# Nanobody substitutions against Right origin-binding protein

The target is Right origin-binding protein, from Enterobacterales.

Target sequence: MTNEDIFFIEELIEWVEIHLETRPNLDEVARISGYSKWHLQRKFKRITGIQLATYIRSRILTRAAVALRITHRSIIDISDELGFDSQQTFTRMFKQRFWHHAESLPFHG

Starting nanobody, numbered sequentially along the chain: QVQLVESGGGSVQAGGSLRLSCAASGNVSIIKLMGWFRQGPGKEREGVASIYTRDGRTYYTDSVKGRFTISQDNAKNTIYLQMNSLKPEDTAMYFCAGKTLVGGNRLNPNTFDYWGRGTQVTVSS

Here is the predicted structure of the unmutated complex.
């Protein structure tokens, strides 16, 4: 593990935050970074302990949770903004990530 | 987002020099690597040189090493390409490009996110 690897992972995390609304996938991150998908995921996991795809999904869902608590926006609007194909897919992934908090989240802020 | 504007292209005799400039504007803090690319007649776009905006490390394709120098002025959000000892094969449209995440390929055009319109460099024998 090198300083350049740590620096890259820090920049990747920043990049993900800036681009969350486009719902970046592993293919796009690999293309942008210049690493293969396998190398990218291995490097990310070695440094952070988490698979990159899992990290990105968690960040998208966390932003959705914050938006639901502090805005008047509907689940459908937030799901569409974050690029989910359906509200059902979003709701299932959201419950899976935030099971113990799902009933306490407001649908408006 | 980010806009890139090249200048400094033109015509010059073989052995001469030109200096290209590329000014970046907009949300420039997201650009982590800037570079110069070129596309000659009937050829694919190729990387020429690139520079990390944070620490100034540079990369060059082999055919320009010792002749071209990339540099930056971060106060002006501008990079430069000093081209010396120019050859007819350097004739191309030169493009400025910016990259927001830098892993492997520092000179592969497919990994760059932002592009200028290009400036023509013509080297006559």
């Amino acid at each position: 593990m090198t300083n350049e690897d740590i620096f890259f992972i820090e920049e990747l995390i920043e990049w993900v935050e800036i681009h969350l609304e486009t719902r970046p996938n592993l293919d796009e991150v690999a293309r942008i970074s210049g690493y293969s998908k396998w190398h990218l995921q291995r490097k990310f996991k070695r440094i952070t302990g988490i698979q990159l795809a899992t990290y990105i999904r968690s960040r998208i869902l966390t932003r959705a949770a914050v938006a639901l608590r502090i805005t008047h926006r509907s689940i459908i609007d937030i799901s569409d903004e974050l690029g989910f194909d359906s509200q059902q897919t979003f709701t299932r992934m959201f419950k899976q990530r935030f099971w113990h908090h799902a009933e306490s989240l407001p649908f408006h802020g | 987002q980010v806009q890139l504007v090249e200048s400094g292209g033109g015509s010059v005799q073989a052995g001469g020099s030109l200096r290209l400039s590329c000014a970046a504007s907009g949300n420039v803090s997201i650009i982590k690597l800037m570079g110069w690319f070129r596309q000659g007649p009937g050829k694919e776009r190729e990387g020429v040189a690139s520079i990390y905006t944070r620490d100034g490390r540079t990369y060059y394709t082999d055919s320009v090493k010792g002749r071209f120098t990339i540099s930056q002025d971060n106060a002006k959000n501008t990079i430069y390409l000093q081209m010396n000892s120019l050859k007819p094969e350097d004739t191309a449209m030169y493009f400025c490009a910016g990259k927001t995440l830098v892993g492997g390929n520092r000179l592969n055009p497919n990994t760059f996110d932002y592009w200028g319109r290009g400036t023509q460099v013509t080297v006559s024998s």

All structures and binding outcomes here are computational estimates, and none has been measured.

## Variant 1: R54F/R106H

What is the expected affinity change for R54F/R106H?

Result: A predicted decrease relative to the parent sequence, meaning the best design so far, which therefore stays. In the parent, R54 in CDR2 rests against target F7, and R106 in CDR3 forms a salt bridge with target E4. Mostly uncharged histidine would replace that bridge poorly, but the variant has no reliable pose and either substitution could be responsible.

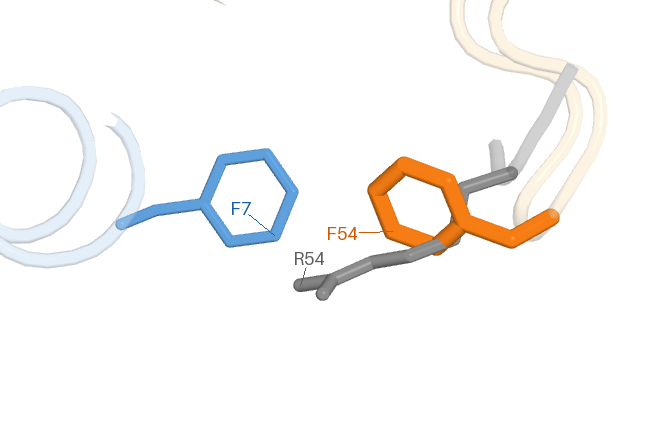
R54F near target F7, with the old side chain gray, the new one orange and target residues blue. Dashes in these pictures mark polar contacts in a single prediction; the discussion ignores those that don't recur across predictions.

## Variant 2: K99R

Is K99R predicted to bind better or worse than the parent sequence?

Result: Far better, and it becomes the parent. K99 in CDR3 hydrogen-bonds to the backbone of target I32, while arginine reaches the backbones of both I32 and S33. Its broad guanidinium group probably suits these neighboring carbonyls. Target R31 also gains packing from binder N110 and a salt bridge with binder D113, although binder L101 loses its packing on target I32.

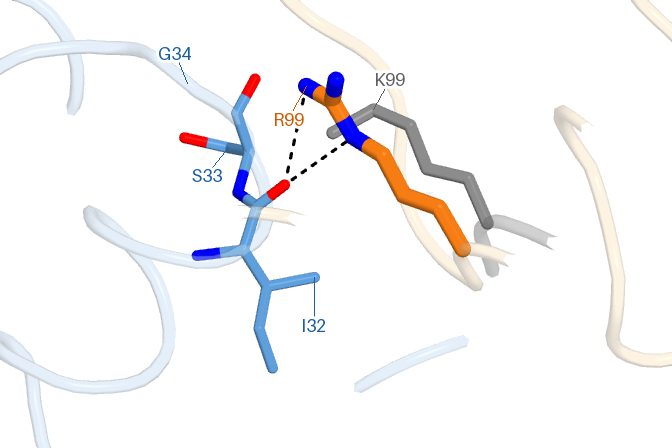
K99R with target I32, S33 and G34.

## Variant 3: K32L/L101E

Does K32L/L101E affect predicted binding?

Result: It seems to: predicted binding weakens greatly, and the parent stays. K32 in CDR1 only grazes target E11 and E14, whereas L101 in CDR3 nestles among target F8, E11, L12, W15 and S33. No dependable pose emerges. Burying a glutamate in that largely hydrophobic pocket is a plausible cause, though K32L may contribute.

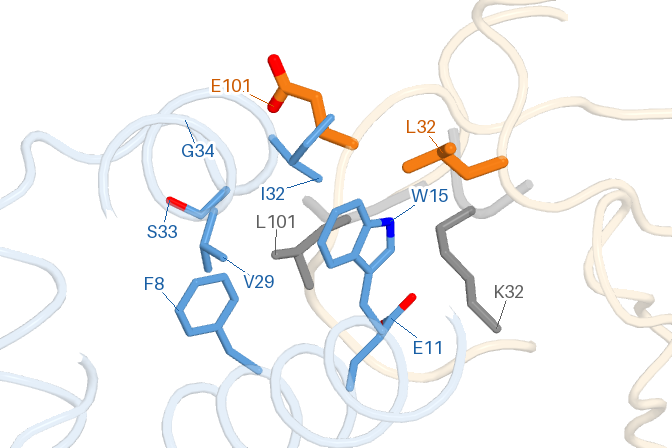
K32L/L101E with target F8, E11, W15 and I32.

## Variant 4: R57D/N105L

Can I order R57D/N105L and expect to keep binding?

Result: No, predicted binding drops sharply, so the parent is kept. R57 in CDR2 pairs with target E4, and N105 in CDR3 hydrogen-bonds to the backbone of target G34. Aspartate could repel E4, and a leucine side chain cannot hydrogen-bond. The variant cannot be placed with confidence, and the two effects remain entangled.

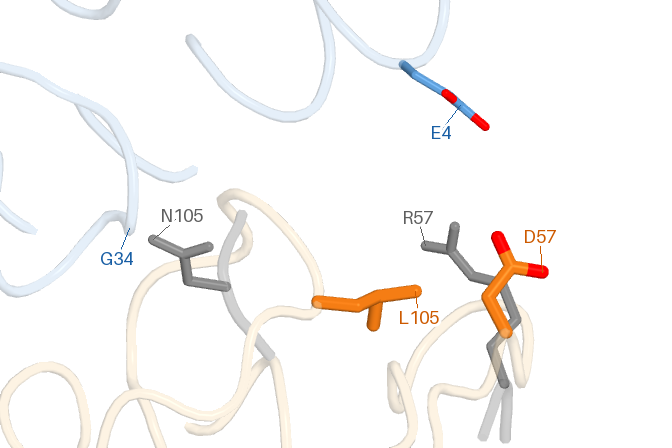
R57D/N105L with target E4 and G34.

## Variant 5: L101F

How does L101F change predicted binding?

Result: It erodes predicted binding severely, and the parent stays. Leucine fits against target F8, E11, L12, W15 and S33, but phenylalanine yields no trustworthy pose. Both are hydrophobic, which suggests that the pocket also selects for size and shape.

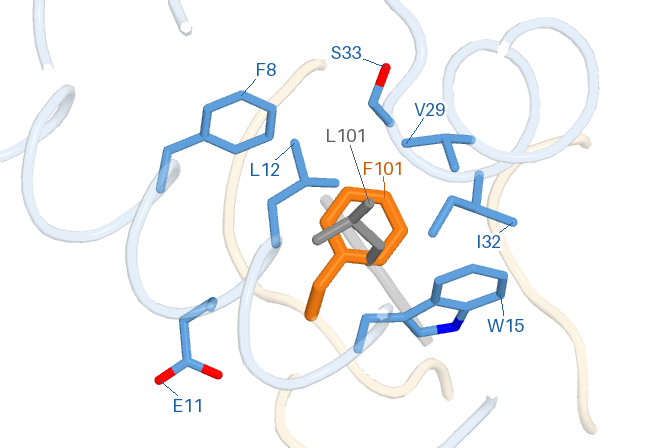
L101F with target F8, L12 and W15.

## Variant 6: T111Y

True or false: T111Y is predicted to bind less tightly than the parent sequence.

Result: True, by a wide margin, so it is dropped. T111 in CDR3 lightly brushes target R31, I32 and G34. Tyrosine packs against R31 and G34, while binder L101 and G103 gain contacts with target I32 and Y35, respectively. However, R31 loses its hydrogen bond and packing with binder N110 and its salt bridge with binder D113. The bulky ring may displace interactions worth more than those it adds.

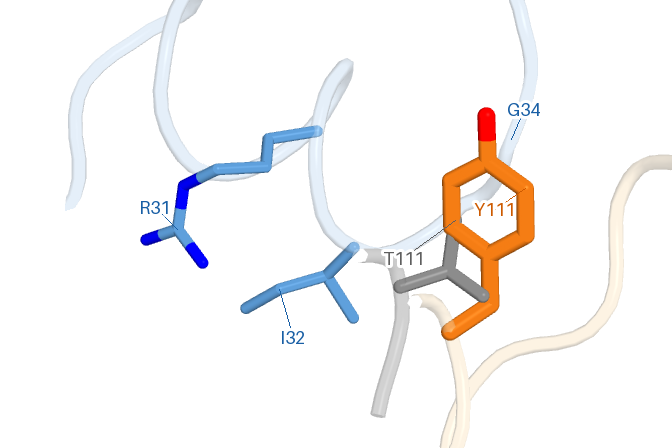
T111Y with target R31, I32 and G34.

## Variant 7: G104S/N110D

What affinity change is expected for G104S/N110D?

Result: A predicted increase, making this the new parent. In CDR3, S104 keeps glycine's backbone-to-backbone hydrogen bond with target S33, adds a bond to the target G34 backbone and packs against target Y35. D110 keeps asparagine's backbone hydrogen bond to target R31 but loses the packing there. Serine's added contacts or aspartate's charge near R31 could help, and neither is tested alone.

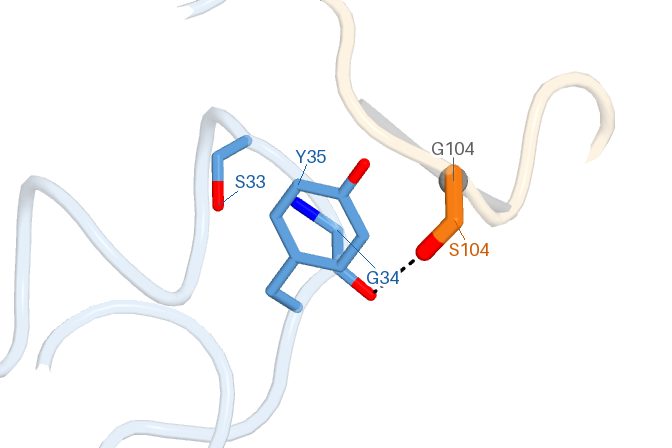
G104S with target S33, G34 and Y35.

## Variant 8: T100I/G103R

I'm considering T100I/G103R. Is its predicted binding better or worse than the parent's?

Result: Much worse, and the parent stays. In CDR3, T100 hydrogen-bonds to target W15, and the G103 backbone bonds to that of target S33. The variant has no credible pose. Isoleucine lacks threonine's hydroxyl, and arginine may crowd a close backbone approach, so either could be at fault.

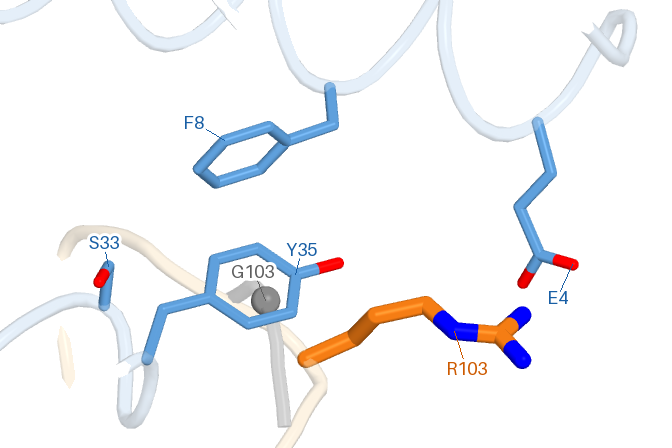
G103R overlaid on the parent's pose, with target E4, F8, S33 and Y35.

## Variant 9: V102S

Does V102S have any effect on predicted binding?

Result: It seems to: predicted binding improves, and V102S is carried forward. V102 in CDR3 makes only glancing contact with target F8 and S33. Serine hydrogen-bonds to target E11 through both backbone and side chain, suggesting that a small polar residue is more useful here.

Binder K32 also gains packing on target E11, as do binder R99 and L101 on target I32. The improvement comes despite lost backbone contacts: binder G103 gives up its hydrogen bond to target S33, and binder S104 and N105 give up theirs to target G34.

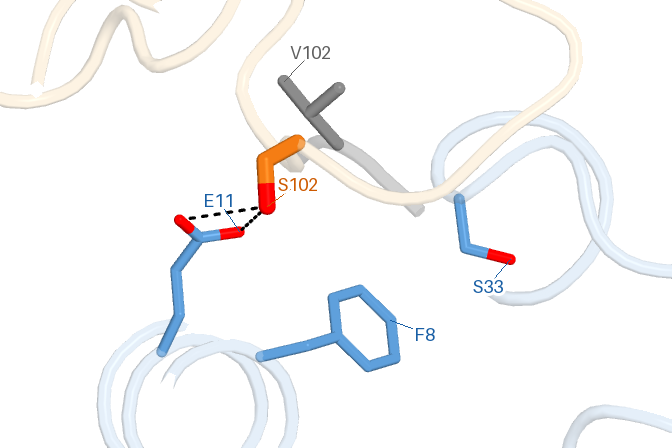
V102S with target F8, E11 and S33.

## Variant 10: R54L/L101V

Can I order R54L/L101V without expecting a loss of binding?

Result: No, predicted binding falls steeply, and the parent is retained. L54 makes no lasting contact where arginine lay against target F7. V101 still touches target F8, W15 and I32 but no longer E11, L12 or S33, and binder R99 loses its hold on target I32 and S33. Valine may underfill the pocket, although its effect cannot be separated from that of R54L.

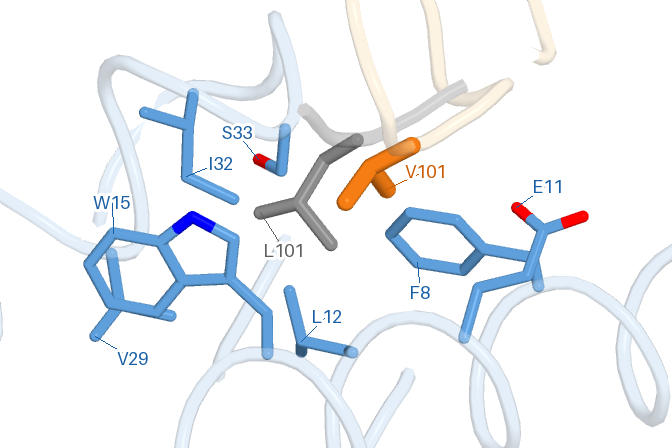
L101V with target F8, E11, L12 and W15.

## Variant 11: T100N/G103L

Briefly, what does T100N/G103L do to predicted binding?

Result: It greatly erodes predicted binding, so the parent stays. T100 hydrogen-bonds to target W15, while G103 now just skims target F8, S33 and Y35. No reliable pose is found. Asparagine is polar but may not reproduce threonine's geometry, and leucine may be too large for glycine's place.

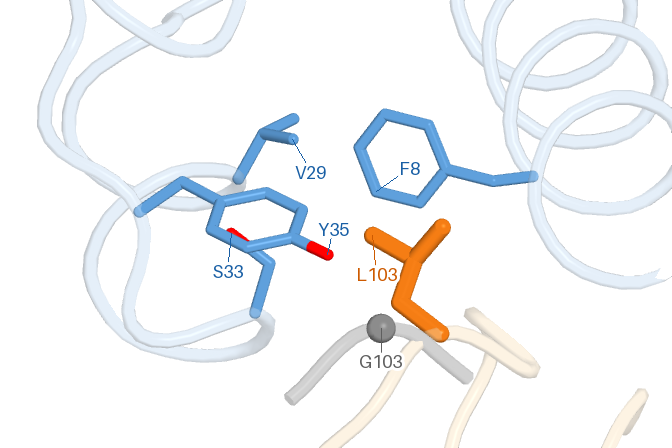
G103L with target F8, S33 and Y35.

## Variant 12: T111S

True or false: the model has T111S binding less tightly than the parent sequence.

Result: False; predicted binding is roughly equal, and the parent keeps T111. Threonine now packs against target R31, whereas serine packs against target I32. A close approach of like charges between binder D113 and target E28 also disappears, with no clear benefit. Together with T111Y, this suggests that the position favors small side chains.

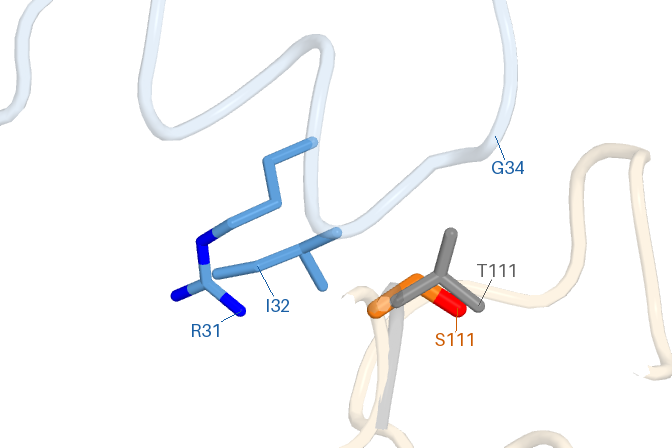
T111S with target R31, I32 and G34.

## Variant 13: L101E

What is the expected affinity change for L101E?

Result: A large predicted decrease, leaving the parent unchanged. Leucine contacts target F8, E11, L12, W15, I32 and S33, while glutamate gives no convincing pose. Here the substitution is enough by itself, without K32L. The likely reason is the cost of burying a negative charge among hydrophobic residues and beside target E11.

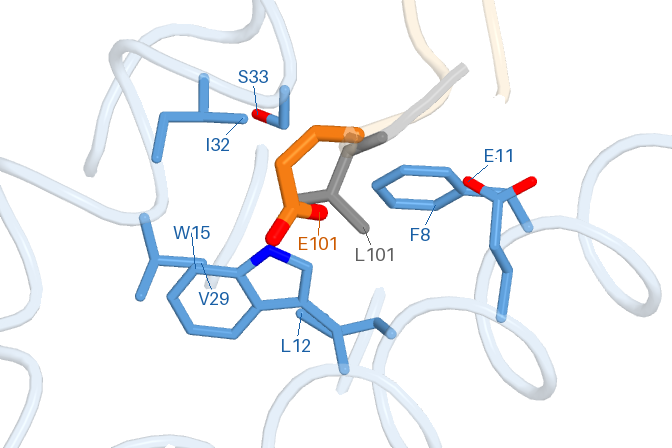
L101E overlaid on the parent's pose, with target F8, E11, L12 and W15.

## Variant 14: D113Y

Compared with the parent sequence, is D113Y predicted to bind better or worse?

Result: Worse, so D113 stays. This CDR3 aspartate forms a salt bridge with target R31 while lying near the similarly charged target E28. Tyrosine makes no persistent target contact. The bridge appears to be worth more than relief from the repulsion.

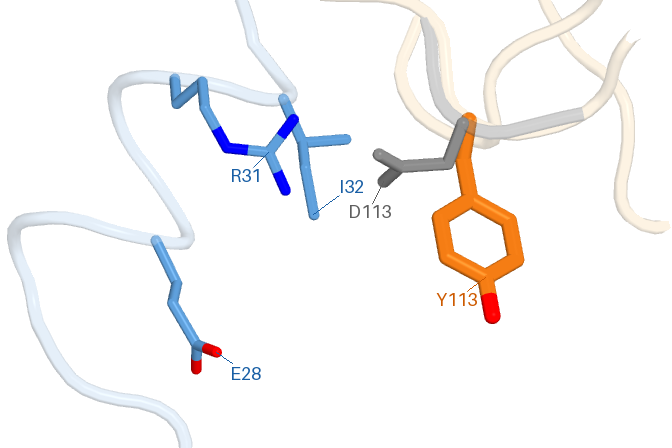
D113Y with target E28, R31 and I32.

## Variant 15: L101F

Does L101F affect predicted binding in the current parent sequence?

Result: It seems to: predicted binding again weakens greatly, and leucine stays. This time phenylalanine touches the same target residues as leucine, but the pose shifts. Binder I30 packs on target I18, binder K32 forms a salt bridge with target E14, and binder S104 makes a backbone hydrogen bond with target I32. Meanwhile, binder R99 loses its packing on target I32 and its bonds to I32 and S33. The larger ring probably fits only at the expense of the surrounding interface.

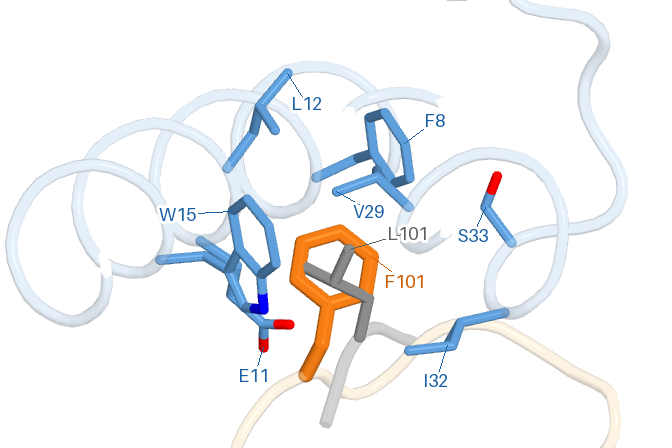
L101F with target F8, L12, W15 and I32.

## Variant 16: R57S

Can I order R57S and expect binding to be preserved?

Result: Yes, predicted binding holds steady, though the parent keeps R57. Serine loses arginine's salt bridge with target E4 and forms no stable contact in its place. The bridge therefore seems dispensable here, which points to the charge reversal or N105L as the likelier problem in R57D/N105L.

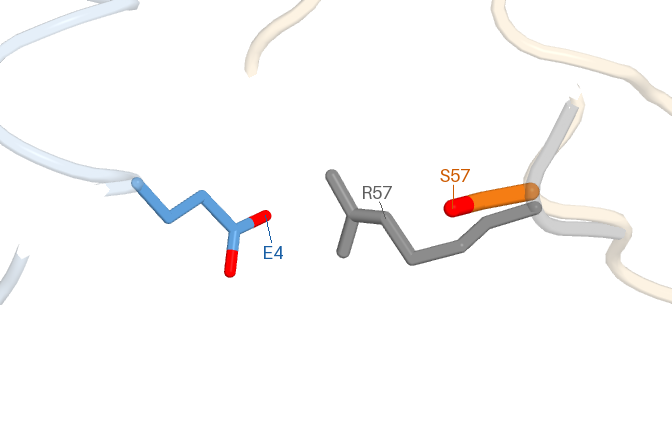
R57S with target E4.

## Variant 17: G103D/D110Q

In short, how does G103D/D110Q change predicted binding?

Result: It erodes predicted binding heavily, and the parent stays. G103 sits lightly against target F8, S33 and Y35, and the D110 backbone hydrogen-bonds to target R31. The variant's pose is unresolved. Aspartate adds bulk and charge to the CDR3 loop, while glutamine removes a negative charge near R31. Either change could matter.

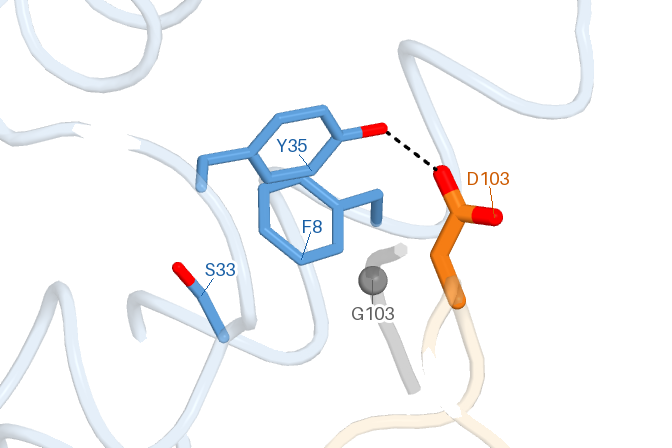
G103D with target F8, S33 and Y35.

## Variant 18: R54Y

True or false: R54Y is expected to bind less tightly than the parent sequence.

Result: False; predicted binding is about equal, and R54 is retained. Tyrosine lies against target F7 just as arginine does. This contact seems to depend on a broad packing surface rather than a positive charge.

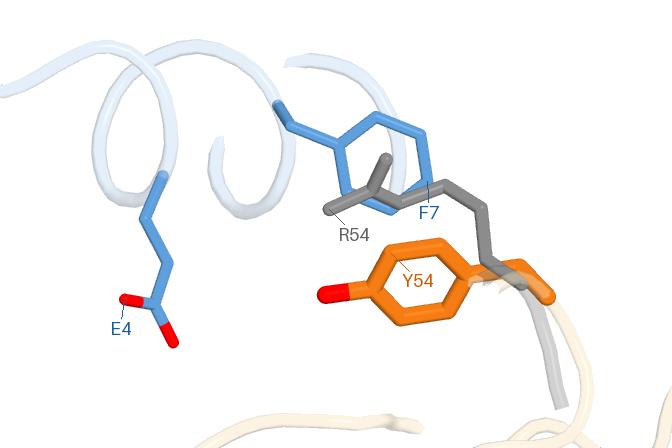
R54Y with target E4 and F7.

## Variant 19: L101Y/S104E

What affinity change is expected for L101Y/S104E?

Result: A large predicted decrease, so the parent stands. L101 fills the pocket around target F8, L12 and W15, while S104 makes a backbone hydrogen bond with target S33 and packs on target Y35. The variant has no dependable pose. Tyrosine plausibly shares phenylalanine's poor fit, but S104E may also contribute.

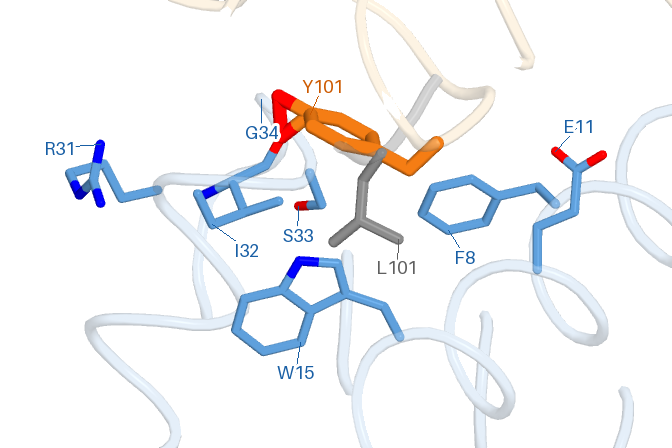
L101Y with target F8, E11, W15 and I32.

## The final design

The best design is variant 9, which carries K99R/V102S/G104S/N110D. It has a confidently modelled interface and is predicted to bind far better than the starting nanobody.

Final sequence: QVQLVESGGGSVQAGGSLRLSCAASGNVSIIKLMGWFRQGPGKEREGVASIYTRDGRTYYTDSVKGRFTISQDNAKNTIYLQMNSLKPEDTAMYFCAGRTLSGSNRLNPDTFDYWGRGTQVTVSS

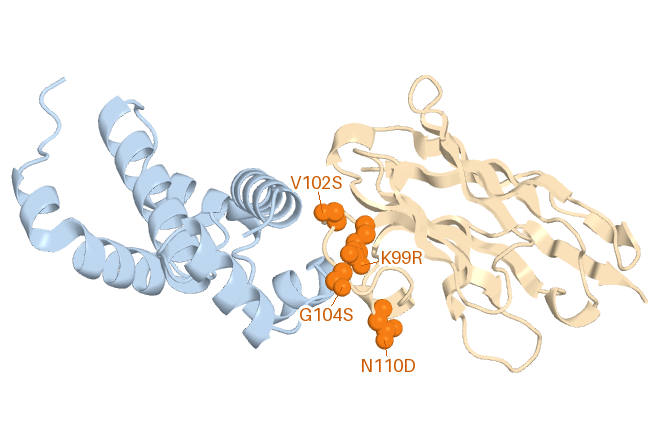
The final complex, with the target pale blue, the binder pale orange and side chains that differ from the start as orange spheres.

## What this target wants from a binder

The predictions favor an interface carried by CDR3, with leucine at binder position 101 filling the pocket formed by target F8, E11, L12, W15, I32 and S33. Glutamate and phenylalanine each fare far worse there, as do paired substitutions containing valine or tyrosine.

Around that leucine, the models favor well-placed hydrogen bonds. Arginine at binder position 99 reaches the target I32 and S33 backbones, and serine at 102 engages target E11. Binder S104, beside target S33 and Y35, and D110, beside target R31, are favored as a pair. Binder T100, which bonds to target W15, and G103 are best kept, although the evidence for both comes only from double substitutions.

Near target R31, the predictions favor aspartate at binder position 113 and a small threonine or serine at 111, with tyrosine to be avoided at both. CDR2 appears more forgiving, accepting tyrosine at 54 or serine at 57 with little predicted change. Above all, the models disfavor charge or extra bulk in the leucine pocket, and new contacts that come at the cost of the binder's hold on target R31, I32 and S33.